The target was a DNA-binding helix-turn-helix protein from Lentilactobacillus, or possibly one domain of it: MEKISLNEVLAENILIRSQRLGLNLTGLIKKSGLSRNSLSYIRNGHARKIAFLTLEKIAQALECEPYELLKPVDF

The starting binder was an antibody Fv: VH: EVQLVESGGGLVQPGRSLRLSCAASGFTFRDHNMHWVRQAPGKGLEWVSGISFFGFRKGYADSVKGRFTISRDNAKNSLYLQMNSLRAEDTALYYCAKERNSGPRGRHVIDVWGQGTMVTVSS VL: DIQMTQSPSSVSASVGDRVTITCRATQGIGRGLAWYQQKPGKAPKLLIYAADNLESGVPSRFSGSGSGTDFTLTISSLQPEDFATYYCQQSGYVPFTFGGGTKVEIK

Here is the predicted structure of the unmutated complex.
């Protein structure tokens, strides 16, 4: 197993789960209540830290538990 | 314009290795799952491998599992296929393929193909 | 693995004909099916995704239908540029297998 970068694992979860739900970035902004800039930064894999509340808002919008966003997800 | 340019093909002996590369441009590379698809001369299309946005999940056809490794470098907009223990039946044109990733439909559907790089495995 | 069976393997047709190509999956794949067109010496081109959605720039004479295990690509009025080989691919489950192809050729 290669080195795991949690910021990239989170980004991949967002991308895969959005794809499954048919959500584009605009839809994710609306469902999560987060700003475009914040979501873009997180889903690009650039975020080095994340507030628990932000993680919870993303998980709610993606219809999963917050802890699931921190491990790799299948295609 | 979206472009996928494959390289690294050639003539090799059975049991040897090759590494294919694909240079991507004209789209945000990290926002797309990527695939390799091959086509033996005069034959149909065969899906070979796929890789998720950041590479945490990879898929392989049974015929190449354990011998081929897909990888990507999002900083370089590049996709790779490491092909080890090559066999005559691996002879094919290898296409780099971009997955469609917009709108609510079309998961794992390929929308853009490269022109391919030829791999010939022969004694 | 899910196997995709295309039929017919080839069809001879004239310009203006209606051509129907079928694709059958060994297991249910919902609507996770795509159709591609390939001309000799060229890379494949996406025609239809998610069983019945026409890709941008593809002529409306192409249509797709089906769900579950049985899928159809239809060309309502064959044009000279439609003589090619057509492939289905299931896009639901790894490995994303292709059908064997259907060659549409001039009668």
């Amino acid at each position: 197993m290669e080195k795991i970068s949690l910021n990239e694992v989170l980004a991949e979860n967002i991308l895969i789960r959005s794809q499954r739900l048919g959500l584009n970035l605009t839809g994710l902004i609306k469902k999560s209540g987060l700003s475009r800039n914040s979501l873009s930064y997180i889903r690009n894999g650039h975020a080095r830290k994340i507030a628990f509340l932000t993680l919870e808002k993303i998980a709610q919008a993606l219809e999963c538990e917050p802890y699931e966003l921190l491990k790799p997800v299948d295609f | 314009e979206v472009q996928l340019v494959e390289s690294g093909g050639g003539l090799v002996q059975p049991g040897r290795s090759l590494r294919l590369s694909c240079a991507a441009s004209g789209f945000t590379f990290r926002d797309h799952n990527m695939h390799w698809v091959r086509q033996a001369p005069g034959k149909g299309l065969e899906w070979v491998s796929g890789i998720s946005f950041f590479g945490f999940r990879k898929g392989y056809a049974d015929s190449v599992k354990g011998r081929f490794t897909i990888s990507r470098d999002n900083a370089k907009n590049s996709l790779y296929l490491q092909m080890n223990s090559l066999r005559a039946e691996d002879t094919a044109l290898y296409y780099c393929a971009k997955e469609r990733n917009s709108g609510p439909r079309g998961r794992h559907v390929i929308d853009v193909w490269g022109q391919g790089t030829m791999v010939t495995v022969s004694s | 693995d899910i196997q995709m069976t295309q039929s017919p393997s080839s069809v001879s047709a004239s310009v203006g004909d209606r051509v129907t190509i079928t694709c059958r999956a060994t297991q249910g794949i919902g609507r996770g099916l795509a159709w591609y067109q390939q001309k000799p010496g060229k890379a494949p081109k996406l025609l239809i995704y998610a069983a019945d959605n026409l890709e941008s720039g593809v002529p409306s004479r192409f249509s797709g239908s089906g769900s579950g295990t049985d899928f159809t690509l239809t060309i309502s009025s064959l044009q000279p540029e439609d003589f090619a080989t057509y492939y289905c691919q299931q896009s639901g489950y790894v490995p994303f297998t292709f059908g064997g192809g259907t060659k549409v050729e001039i009668k």

Residues are numbered sequentially along each chain, with binder residues marked heavy or light and target residues left unmarked. All structures and changes in binding were predicted by computer, and none was measured experimentally.

The site combined a helical face bearing E12, L15, I16, Q19 and R20 with the region around N44 and the C-terminal tail, P72 to F75. CDR-H2 gathered around E12 and reached the tail, while CDR-H3 lay against Q19, R20, G22 and F75. Each design was made from, and compared with, the best so far, called the template.

## Design 1: heavy N101G

Heavy N101G, in CDR-H3, was predicted to strengthen binding. Both asparagine and glycine only grazed Q19, but heavy H108 gained a hydrogen bond to the F75 backbone. The flexibility of glycine may have let the loop settle against the tail. This design became the template.

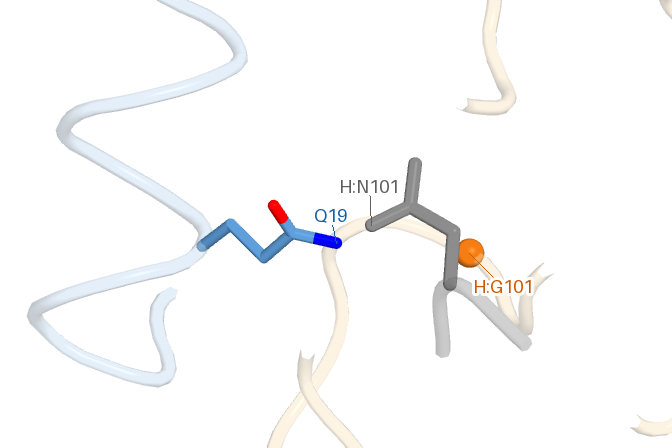
Heavy N101G is shown near Q19, with the old side chain gray, the new one orange and target residues blue. These views use one predicted model apiece and draw its polar contacts as dashes; some don't hold up in repeat predictions, and the text doesn't count them.

## Design 2: heavy R30Y, F53I and R100G

With heavy R30Y, F53I and R100G, the design ranked far lower. In the template, heavy R30 hydrogen-bonded to N44, heavy F53 rested on E12, L15 and I16, and heavy R100 brushed Q19. No reliable complex was predicted, so the loss could not be traced to any one mutation.

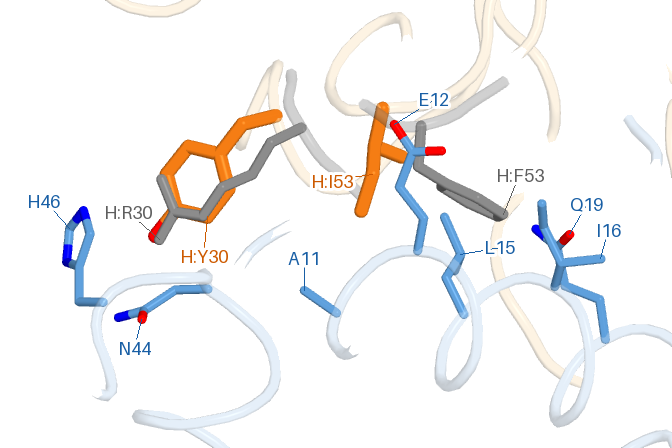
Heavy F53I and R30Y are shown with E12, L15, I16 and N44.

## Design 3: heavy F53W, R57H and R107Y

Combining heavy F53W, R57H and R107Y made predicted affinity much lower. Heavy R57 had formed a salt bridge with D74 and a hydrogen bond to the P72 backbone, and heavy R107 had bonded to the F75 backbone. Losing both arginines while enlarging the ring beside L15 and I16 may have been too disruptive, though the binder's placement was too uncertain to tell.

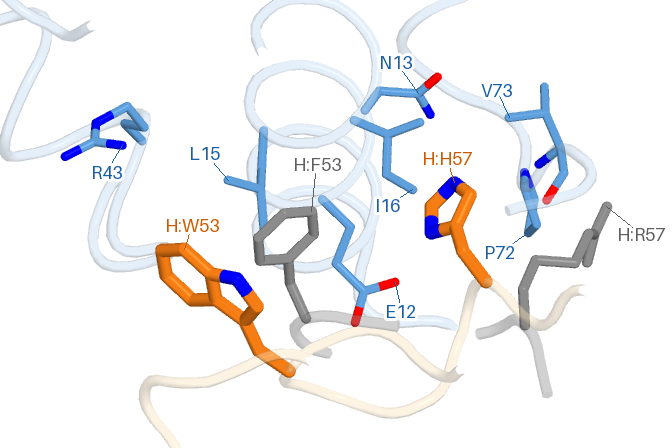
Heavy R57H and F53W are shown with E12, L15, I16, P72 and V73.

## Design 4: heavy S52R and R107Y, light V94F

Heavy S52R and R107Y, together with light V94F, had a strongly negative predicted effect. Heavy S52 had hydrogen-bonded to E12 while touching F75, and arginine may not have fitted there despite its complementary charge. Heavy R107 was again replaced, whereas light V94 had no consistent contact in this template. No dependable pose emerged to separate these effects.

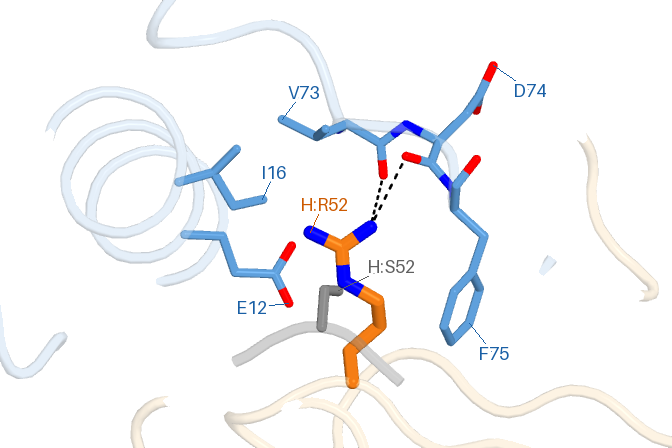
Heavy S52R is shown with E12, I16 and F75.

## Design 5: heavy R30H

The single mutation heavy R30H, in CDR-H1, ranked far below the template and left no trustworthy pose. Arginine had packed against N44 and hydrogen-bonded to it. Histidine can also form hydrogen bonds, but with these neighbours its shorter side chain may not have reached.

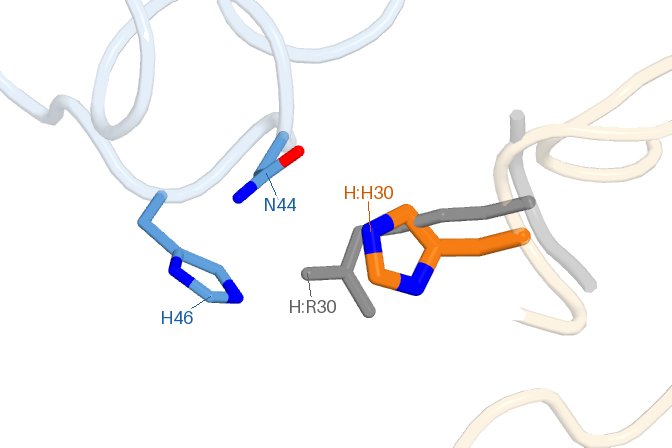
Heavy R30H is shown with N44 and H46.

## Design 6: heavy R30L

Heavy R30L was predicted to weaken binding greatly, and the binder could not be placed with confidence. Leucine has no polar side-chain group to offer the amide of N44, suggesting that a hydrophobic residue was a poor substitute for arginine here.

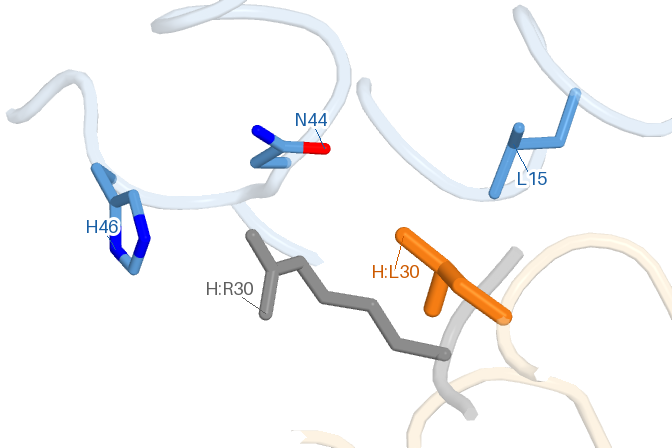
Heavy R30L is shown with L15, N44 and H46.

## Design 7: heavy F54Y, S102R and R107S

The modelled interface deteriorated sharply with heavy F54Y, S102R and R107S. Heavy F54 had nestled among E8, A11, E12, L15 and G45, where an added hydroxyl might be hard to accommodate. Heavy S102 had hydrogen-bonded to R43, which an arginine could repel, and serine lacks the reach of heavy R107. Without a credible pose, these explanations remained conjecture.

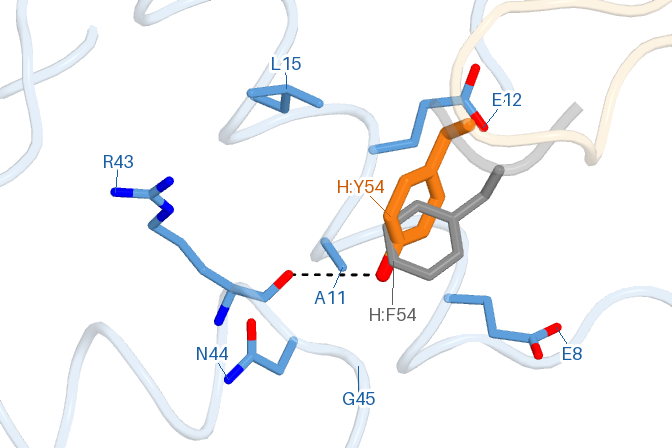
Heavy F54Y is shown with E8, A11, E12, L15 and G45.

## Design 8: heavy D31E, F56V and R57Q

Heavy D31E, F56V and R57Q ranked lower. Heavy E31 only skimmed R43, while heavy V56 kept the packing on E8, V9, E12 and P72 and added I4. Heavy Q57 bonded to the backbone of V73 instead of P72 and gave up the D74 salt bridge. Elsewhere, heavy K58 paired with E2 and light V94 met F75, but heavy E99 lost its hydrogen bond to Q19. These mixed changes identified no single cause.

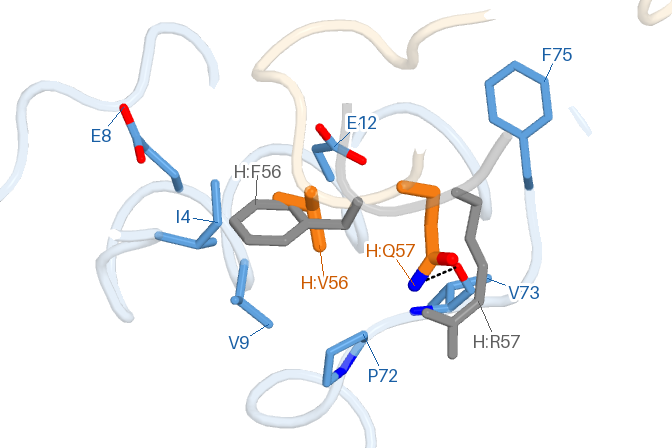
Heavy F56V and R57Q are shown with I4, V9, E12, P72, V73 and F75.

## Design 9: heavy R30H, D31E and F53H

With heavy R30H, D31E and F53H, the modelled interface improved. Heavy H30 retained the N44 hydrogen bond, and heavy E31, longer than aspartate, formed a salt bridge with R43. Heavy H53 still packed on E12, L15 and I16 and added a backbone hydrogen bond to E12. Q19 exchanged heavy E99 for the backbone of heavy G103 as its partner.

Heavy R30H alone had ranked far lower, so one or both companion mutations evidently compensated, perhaps by positioning CDR-H1 within reach of N44. All three were carried into the new template.

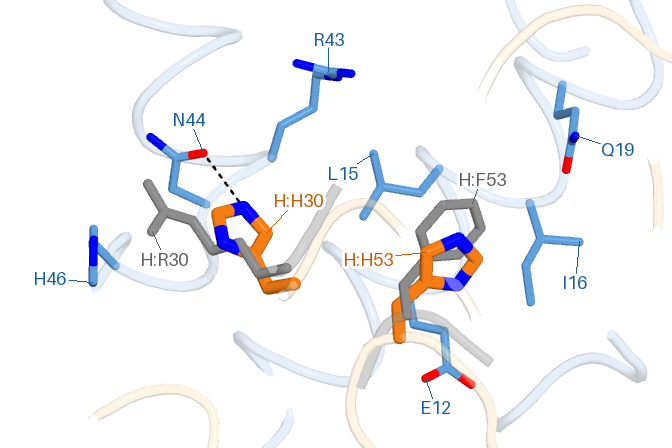
Heavy F53H and R30H are shown with E12, L15, I16, R43 and N44.

## Design 10: heavy N33K, S52R and F54I

Predicted affinity was far lower with heavy N33K, S52R and F54I, and no convincing complex formed. Heavy N33 had lain at the edge of F75, while heavy S52 and F54 had both hydrogen-bonded to E12, the latter through its backbone. Two long cations near F75 and the loss of a ring against E8 and A11 were plausible but unseparated causes.

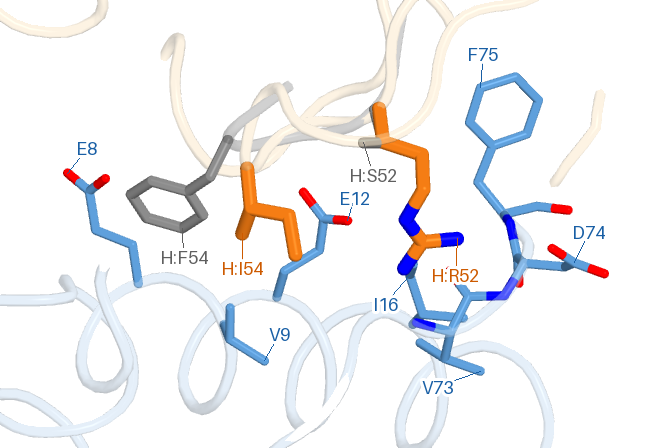
Heavy F54I and S52R, laid onto the earlier design's pose, are shown with E8, E12, I16 and F75.

## Design 11: heavy F56V and R57Q, light Y93R

Heavy F56V and R57Q, joined by light Y93R, ranked higher. Heavy V56 covered V9, E12 and P72 but not E8, and heavy Q57 lay along V73 to F75 without arginine's salt bridge or hydrogen bond. Heavy F54 gained contact with N44, and heavy G55 lost its backbone bond to E12. Neither residue at light 93 consistently touched the target.

The contacts did not explain the gain. The same heavy pair had ranked lower in design 8, so its effect may have depended on heavy H30, heavy H53 or light R93. This design became the template.

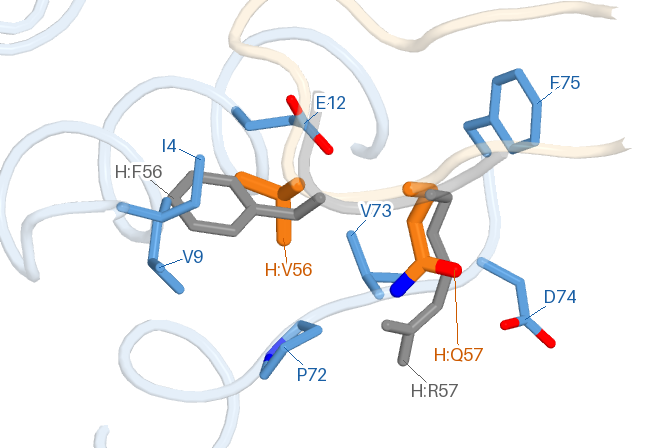
Heavy F56V and R57Q are shown with V9, E12 and P72 to F75.

## Design 12: heavy S102L, light R31K and G92L

The predicted effect of heavy S102L with light R31K and G92L was negative. Serine had scarcely met Q19, whereas leucine packed against N24. Neither light position made a persistent contact before or after mutation, so the contacts left the decline unexplained.

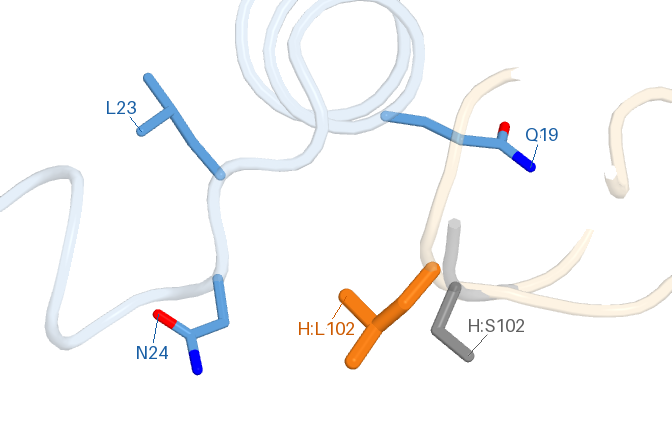
Heavy S102L is shown with Q19, L23 and N24.

## Design 13: heavy G50I, V56A and R100G

Heavy G50I, V56A and R100G were predicted to weaken binding substantially. Heavy I50 pressed on F75, heavy A56 traded packing on V9 and E12 for I4, and heavy G100 stayed marginal to Q19. Heavy S52, G55 and A56 made new contacts with E12, but heavy H53 stopped packing on it. Heavy G103 also lost its bond to Q19, and heavy P104 left R20, suggesting that the binder had shifted at the expense of CDR-H3.

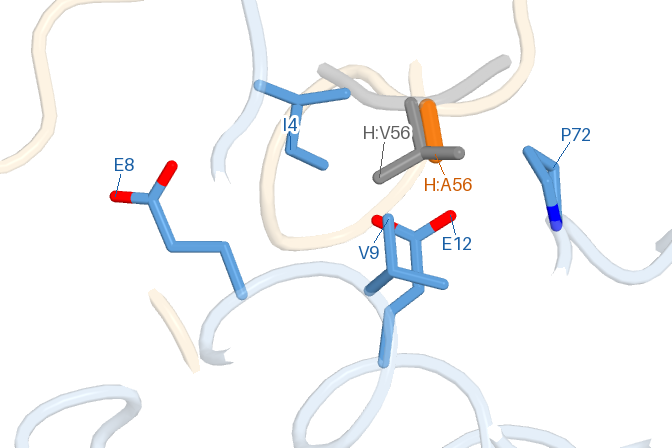
Heavy V56A is shown with I4, V9, E12 and P72.

## Design 14: light G92L

On its own, light G92L ranked lower. Neither residue had a stable contact with the target, so the cost was presumably indirect, perhaps through the shape of CDR-L3. It may also have contributed to the decline in design 12.

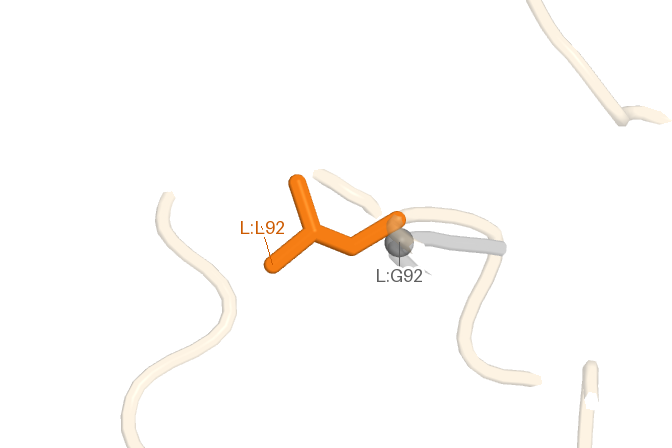
Light G92L is shown, with no target residue close enough to be drawn.

## Design 15: light V94L

Light V94L made the modelled interface deteriorate markedly. Leucine packed on F75 as valine had, but the contacts of heavy G103 with Q19 and heavy P104 with R20 disappeared. As in design 13, extra bulk beside F75 may have displaced CDR-H3.

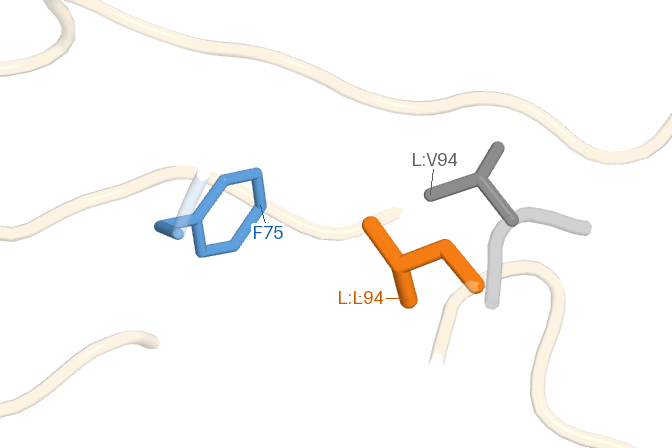
Light V94L is shown with F75.

## The final design and the target's preferences

Design 11 was the best overall and ranked far higher than the start, with a confidently predicted interface. It carried heavy R30H, D31E, F53H, F56V, R57Q and N101G, and light Y93R.

Its sequence was: VH: EVQLVESGGGLVQPGRSLRLSCAASGFTFHEHNMHWVRQAPGKGLEWVSGISHFGVQKGYADSVKGRFTISRDNAKNSLYLQMNSLRAEDTALYYCAKERGSGPRGRHVIDVWGQGTMVTVSS VL: DIQMTQSPSSVSASVGDRVTITCRATQGIGRGLAWYQQKPGKAPKLLIYAADNLESGVPSRFSGSGSGTDFTLTISSLQPEDFATYYCQQSGRVPFTFGGGTKVEIK

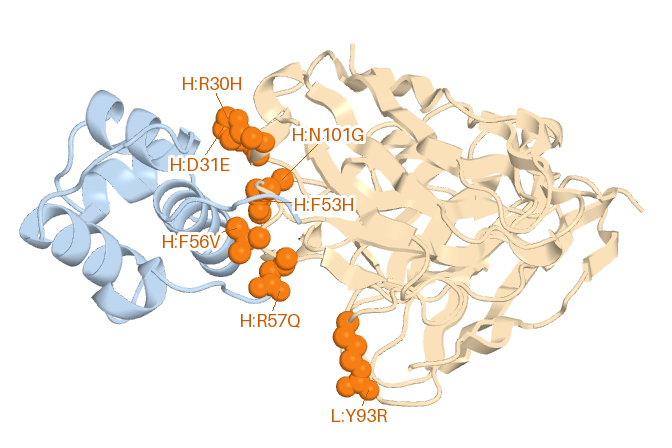
The final complex is shown with the target pale blue, the binder pale orange and side chains differing from the start as orange spheres.

The predictions favored a close fit around E12, with a small hydrogen-bonding residue at heavy 52, histidine or phenylalanine at heavy 53 against L15 and I16, and phenylalanine at heavy 54. N44 suited a hydrogen-bonding side chain at heavy 30, although histidine was favored only alongside heavy H53 and the heavy E31 that paired with R43. In that setting, and with light R93, heavy V56 and Q57 served along V9 and the tail without a D74 salt bridge. Heavy K58 supplied a positive charge for E2.

In CDR-H3, the predictions favored glycine at heavy 101, heavy G103 and P104 against Q19 and R20, and heavy R107 and H108 bonded to the F75 backbone. Every design replacing heavy S52, F54 or R107 ranked far lower, though each carried other mutations too. The clearest changes to avoid were replacing heavy R30 alone with leucine or histidine, placing leucine at light 92, and enlarging light V94 beside F75.